The target is queuine/archaeosine tRNA-ribosyltransferase from Luteibacter, possibly a single domain of it.

Target sequence: MKYCDGQVSQLGDIVSLGGKLGTVVSDIDGGQYGISPEYSAEQWAYLGAGVMIEFESYGLIHYIEPEHDLVLVHRAESK

Starting minibinder sequence: SPRFRFAFVDEETGTEYTAEANLDPSEEEIEAFLEENGFTEINEITEDGVSATIYYNEKHEHYLFRLRKGDVSASVIFVPKEEGEIYSFEFQ

All structures and binding effects here are model predictions, and experiments might show otherwise.

In this binder, substituting Val79 to Ile and Lys81 to Leu greatly reduces predicted binding. Ile79, on the sixth strand, keeps valine's packing against target Trp44 and Leu60 but loses the backbone hydrogen bond to Leu60. In the following loop, Leu81 rests on target Gly59, giving up lysine's packing on Ser57 and Tyr58 and its backbone bond to Tyr58. Weaker pairing between binder and target strands is the likely cost.

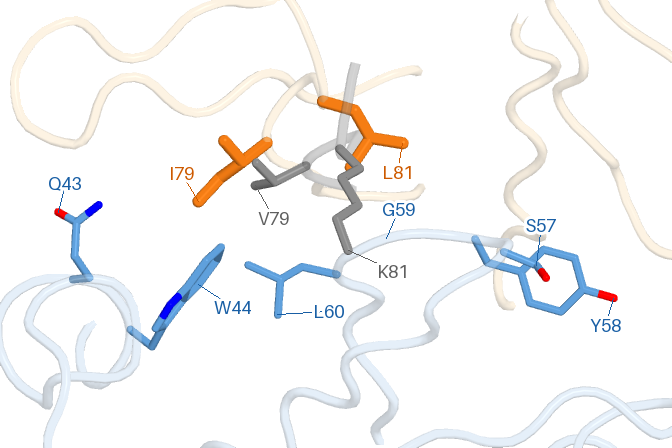
Val79 to Ile and Lys81 to Leu near target Trp44, Tyr58 and Leu60, with old side chains gray, new ones orange and target residues blue. Only one of the repeated predictions is pictured each time, with dashes for its possible hydrogen bonds; the description keeps to bonds found in a majority of the models.

When introduced into the starting design, Glu16 to Leu and Pro80 to Leu impair predicted binding. The backbone hydrogen bond from position 16, on the second strand, to target Tyr58 disappears. Leu80, on the sixth strand, only grazes Tyr58, much as proline did, so the added hydrophobic surface appears to go unused.

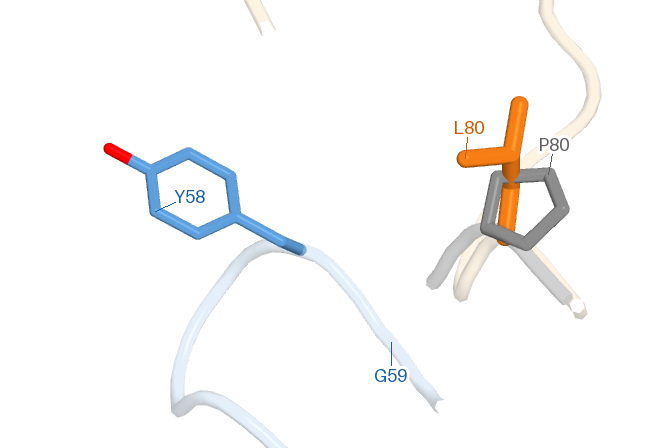
Pro80 to Leu beside target Tyr58 and Gly59.

If the starting design is edited by Tyr17 to Ile and His60 to Arg, it is expected to bind more strongly. Ile17 still packs on target Tyr58, and its β-branched side chain may suit the second strand. In its loop, Arg60 retains the packing on target Gln43 and Tyr46 and reaches the backbone of Glu42, although the histidines at binder positions 60 and 62 no longer supply side-chain hydrogen bonds to Gln43. Either substitution could account for the gain, and both enter the running best.

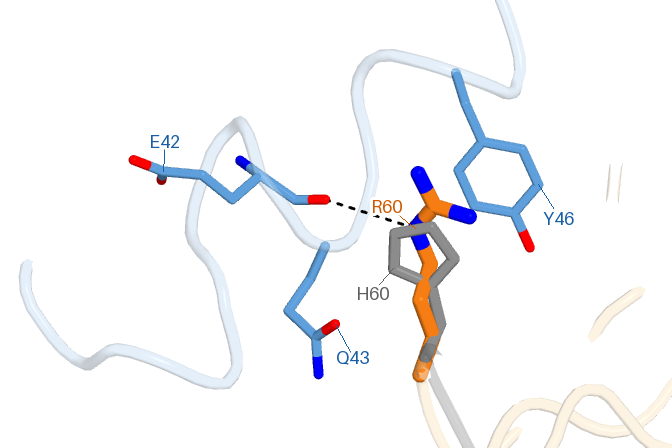
His60 to Arg beside target Glu42, Gln43 and Tyr46.

With Phe78 to Trp and Pro80 to Phe, both on the sixth strand, the binder ends up binding far worse in the prediction. Trp78 keeps the contact with target Ile61 and adds packing and a hydrogen bond at Tyr58, while Phe80 hardly reaches Tyr58. These contacts do not explain the loss, though the larger rings may strain the strand.

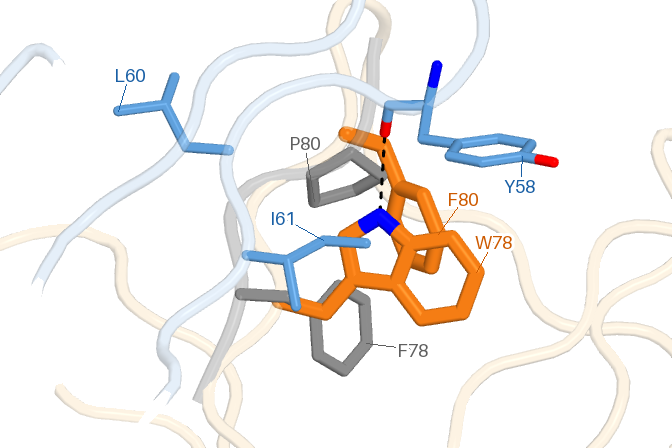
Phe78 to Trp and Pro80 to Phe near target Tyr58, Leu60 and Ile61.

In the running best, Ala19 to Ile, Glu20 to Met and Asn22 to Gln boost predicted binding. On the second strand, Ile19 offers target Ile61 a larger hydrophobic partner. Met20 preserves the packing on target Glu67 and, despite losing a backbone hydrogen bond, removes a negative charge from beside that acid. In the next loop, Asn22 was only brushing target Ile64 and Glu65, whereas the longer Gln22 hydrogen-bonds to both backbones and packs on Ile64. Each change plausibly helps, and all three are carried forward.

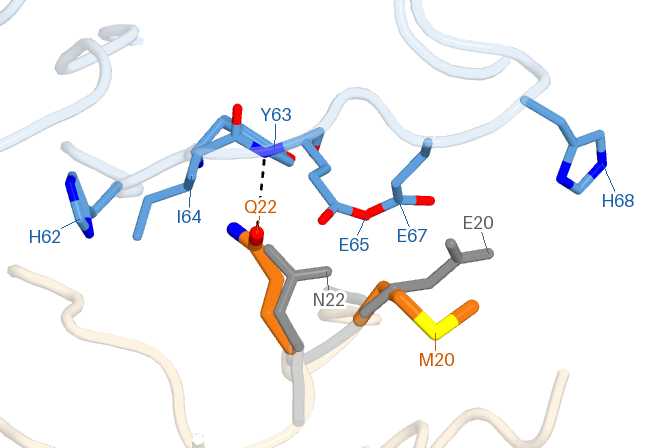
Asn22 to Gln and Glu20 to Met near target Ile64, Glu65 and Glu67.

When introduced into this new running best, Phe8 to Tyr, Ile17 to Tyr and Thr18 to Ser severely impair predicted binding. The variant has no reliable placement on the target. Of the replaced residues, all on the first two strands, only Ile17 had a steady contact, with target Tyr58.

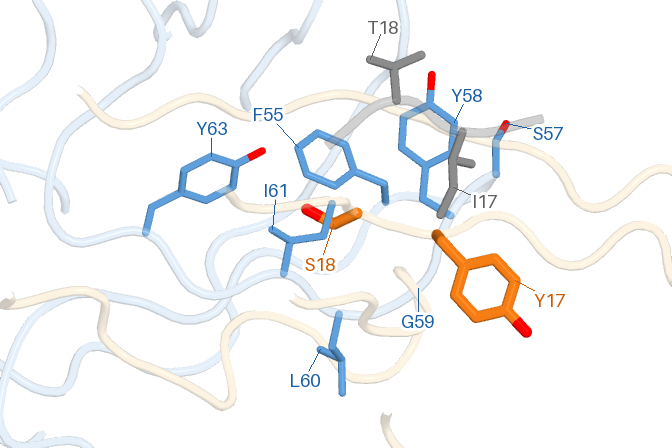
Ile17 to Tyr and Thr18 to Ser, overlaid on the earlier pose near target Tyr58 and Ile61.

If the running best receives only Phe8 to Tyr and Ile17 to Tyr, it is expected to bind much less strongly. The complex is again uncertain, so Ser18 is not required for the loss. The extra hydroxyl at position 8 may disturb the binder's own packing, but its effect cannot be separated from that of Tyr17.

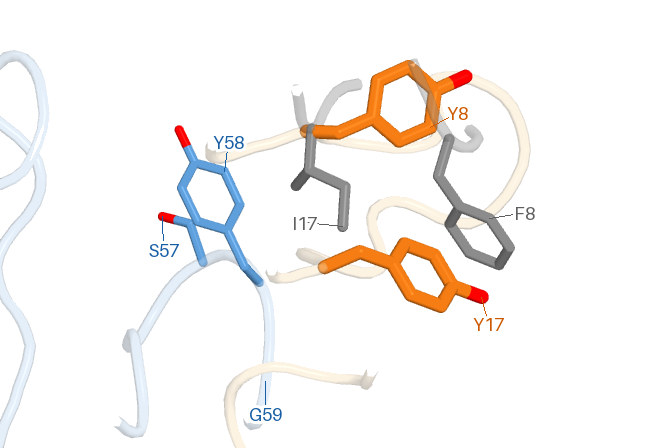
Ile17 to Tyr and Phe8 to Tyr, overlaid on the earlier pose near target Ser57, Tyr58 and Gly59.

As for Ile17 to Tyr, Thr46 to Glu and Glu61 to Arg, modelled binding ends up worse. Tyr17 spreads beyond target Tyr58 to Lys20 and Ser57, while positions 46 and 61, on the third and fifth strands, make no lasting target contact before or after. The broader footprint brings no net gain, and the contacts leave the decline unexplained.

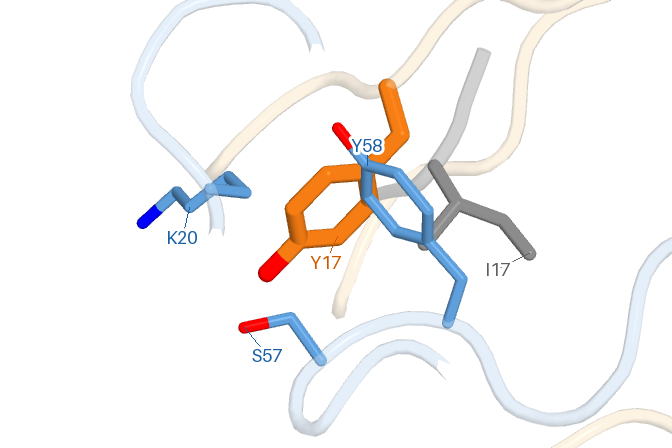
Ile17 to Tyr beside target Lys20, Ser57 and Tyr58.

In the running best, Arg60 to Gly and Ile77 to Lys sharply reduce predicted binding. No dependable complex emerges. Glycine removes the side chain that lay on target Gln43 and Tyr46. Ile77, on the sixth strand, packed on target Leu47 and paired with the backbone of target His62, so lysine probably places a charge where a nonpolar group is needed.

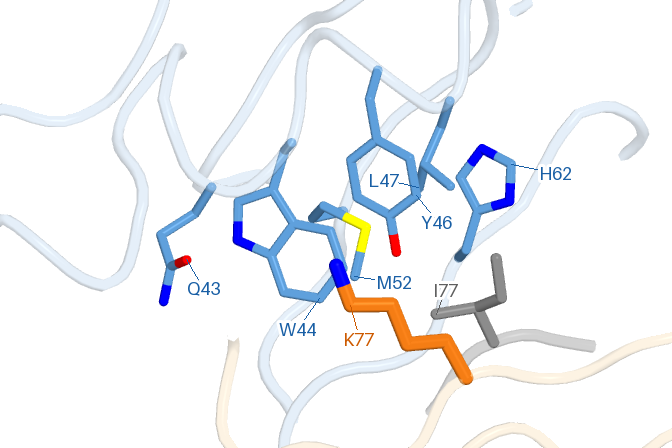
Ile77 to Lys, overlaid on the earlier pose near target Trp44, Leu47 and His62.

When introduced together, Ile45 to Leu and Arg66 to Asn greatly impair predicted binding. The binder loses its well-defined position, although neither original residue, on the third and fifth strands respectively, steadily touched the target. An indirect effect through the binder's sheet is possible.

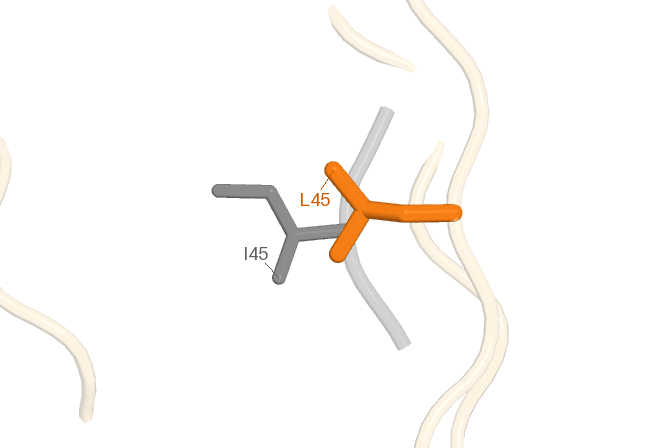
Ile45 to Leu, overlaid on the earlier pose, with no target residue close enough to draw.

If the running best is edited by Arg3 to Lys, Phe39 to Tyr and Arg60 to Asn, it is expected to bind far less strongly. The docking becomes uncertain. Position 3, on the first strand, had no steady contact, but the loop residues Phe39 and Arg60 both packed on target Tyr46. A more polar ring and a shorter side chain may cover it less well.

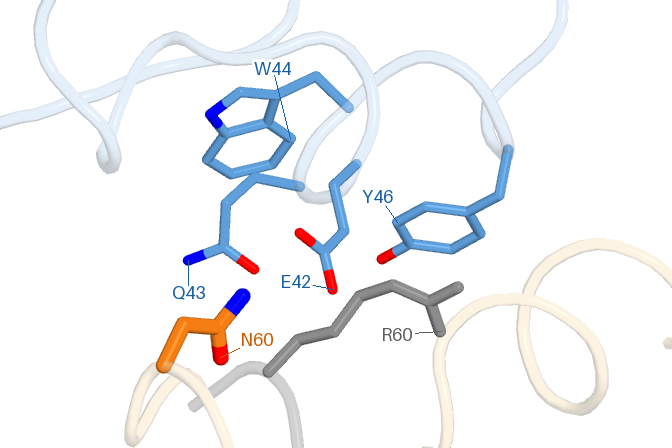
Arg60 to Asn, overlaid on the earlier pose near target Gln43 and Tyr46.

With Ile17 to Tyr and Thr18 to Ser alone, predicted binding ends up much worse. The binder shifts on the target, and position 17 loses its hold on target Tyr58. Serine favors strands less than threonine does, which may loosen this stretch even though position 18 has no steady contact itself.

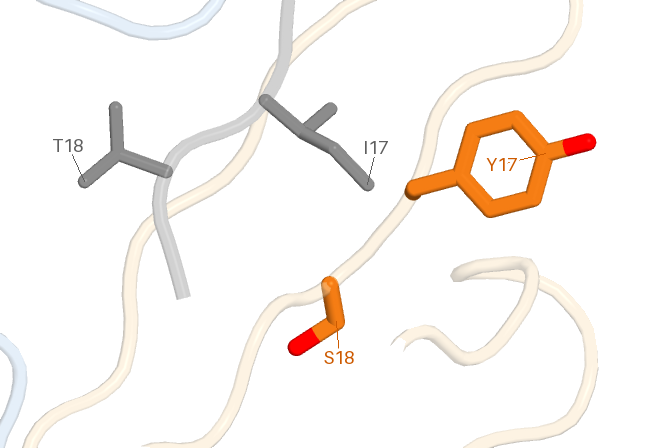
Ile17 to Tyr and Thr18 to Ser, with the old binder overlaid on the new pose and no target residue close enough to draw.

In the running best, restoring three starting residues through Ile17 to Tyr, Gln22 to Asn and Arg60 to His reduces predicted binding. Tyr17 stays on target Tyr58. His60 keeps the packing on target Gln43 and Tyr46 and bonds to the backbone of Glu42. The shorter Asn22 bonds to the backbones of target His62 and Ile64 but loses Glu65, suggesting that glutamine's reach is useful, although this variant does not isolate it.

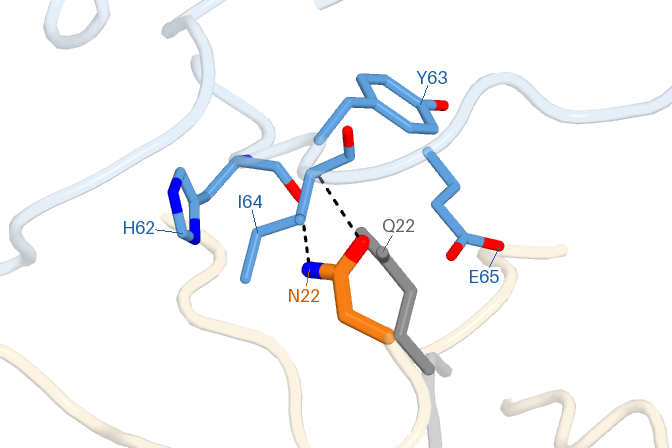
Gln22 to Asn beside target His62, Tyr63, Ile64 and Glu65.

When introduced as a pair, Ile17 to Tyr and Phe65 to Leu impair modelled binding. Tyr17 packs on target Ser57 as well as Tyr58, and position 65, on the fifth strand, remains without steady target contact. Elsewhere, binder Arg3 gains a hydrogen bond to target His68, but binder His62 leaves target Gln43, Phe78 leaves target Ile61, and Lys81 loses its backbone bond to target Tyr58. This pattern suggests a subtly altered fit across the sheet.

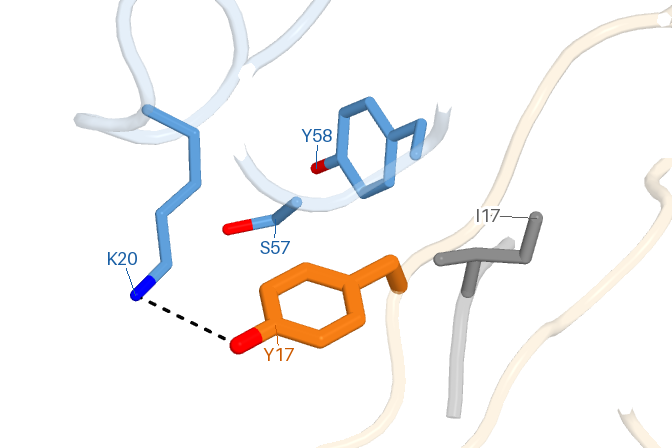
Ile17 to Tyr near target Lys20, Ser57 and Tyr58.

If the running best is edited by Ile17 to Tyr, Ile19 to Ala and Ile45 to Glu, it is expected to bind less strongly. Tyr17 again covers target Ser57 and Tyr58, and Ala19 still meets target Ile61, though with less hydrophobic surface, which may contribute to the loss. Glu45, like the isoleucine before it, makes no steady target contact.

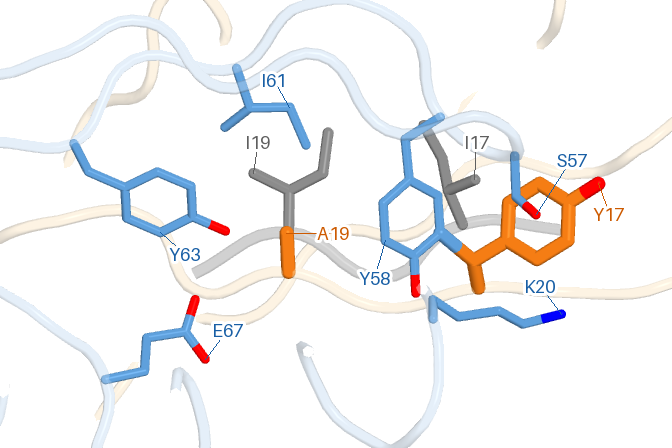
Ile17 to Tyr and Ile19 to Ala near target Tyr58 and Ile61.

As for Ile45 to Leu and Phe91 to Tyr, on the third and seventh strands, the binder ends up far worse in predicted binding. It cannot be placed reliably, though neither position steadily touched the target. Leu45 is common to two severe losses, yet the variant carrying the more drastic Glu45 declines less, so the cause remains unclear.

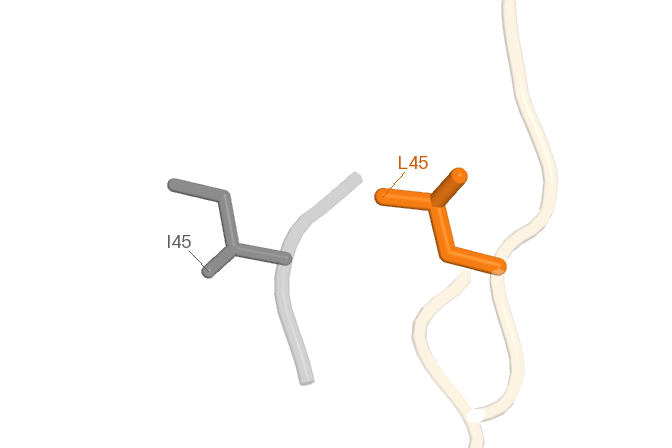
Ile45 to Leu on the earlier design's pose, with no target residue near enough to show.

In the running best, Ile17 to Tyr, Thr46 to Glu and Arg60 to His reduce predicted binding. Tyr17 packs on target Tyr58, Glu46 has no steady contact, and His60 keeps its packing while regaining hydrogen bonds to target Gln43, so the contacts offer no clear cause. Every variant that restores Tyr17 fares worse, which points toward isoleucine there, although that reversal is never tested alone.

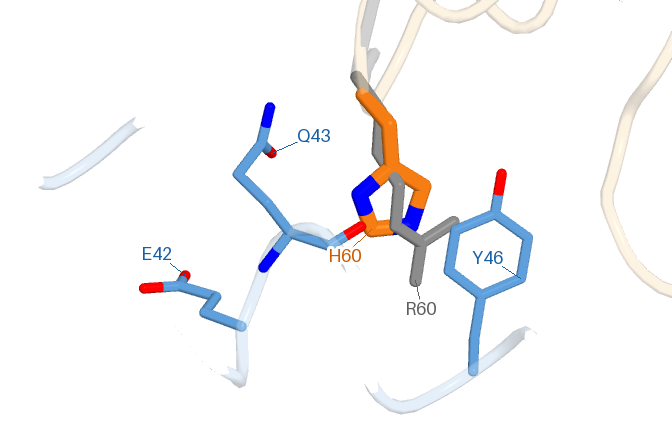
Arg60 to His beside target Glu42, Gln43 and Tyr46.

The best design overall carries Tyr17 to Ile, Ala19 to Ile, Glu20 to Met, Asn22 to Gln and His60 to Arg. It is predicted to bind far better than the starting design, with a confidently modelled interface.

Final sequence: SPRFRFAFVDEETGTEITIMAQLDPSEEEIEAFLEENGFTEINEITEDGVSATIYYNEKREHYLFRLRKGDVSASVIFVPKEEGEIYSFEFQ

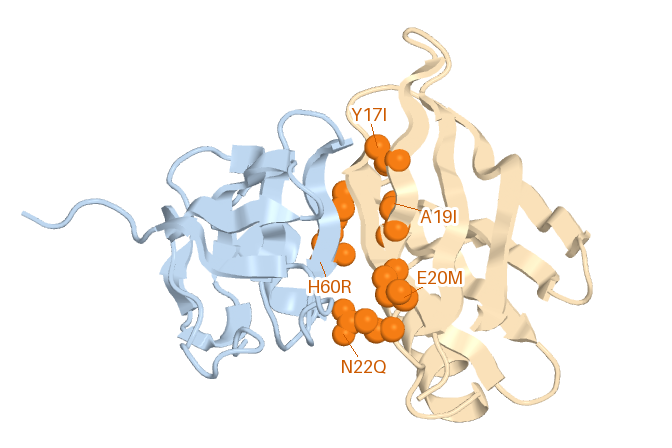
The final complex, with the target pale blue, the binder pale orange and side chains that differ from the start as orange spheres.

Against this target, the predictions favor a binder that pairs its backbone with the exposed strand, joining binder Ile77, Val79 and Lys81 to target His62, Leu60 and Tyr58 respectively. Nonpolar side chains support that pairing: Ile77 on target Leu47, Val79 on Trp44 and Leu60, Phe78 and Ile19 on Ile61, and Ile17 on Tyr58. Around target Tyr46 they favor the cover provided by binder Phe33, Asn37, Phe39, Arg60 and His62, the last two also packing on target Gln43. They also favor an uncharged residue at binder position 20 beside target Glu67, and an amide at position 22 long enough to reach the backbones of target Ile64 and Glu65.

Judged from combined substitutions, the changes to avoid are tyrosine at binder position 17, a charge at 77, a shorter side chain at 60, added bulk at 78 to 80, and anything that breaks the backbone pairing. Even conservative substitutions away from the interface accompany large predicted losses, so the supporting sheet is best altered with caution.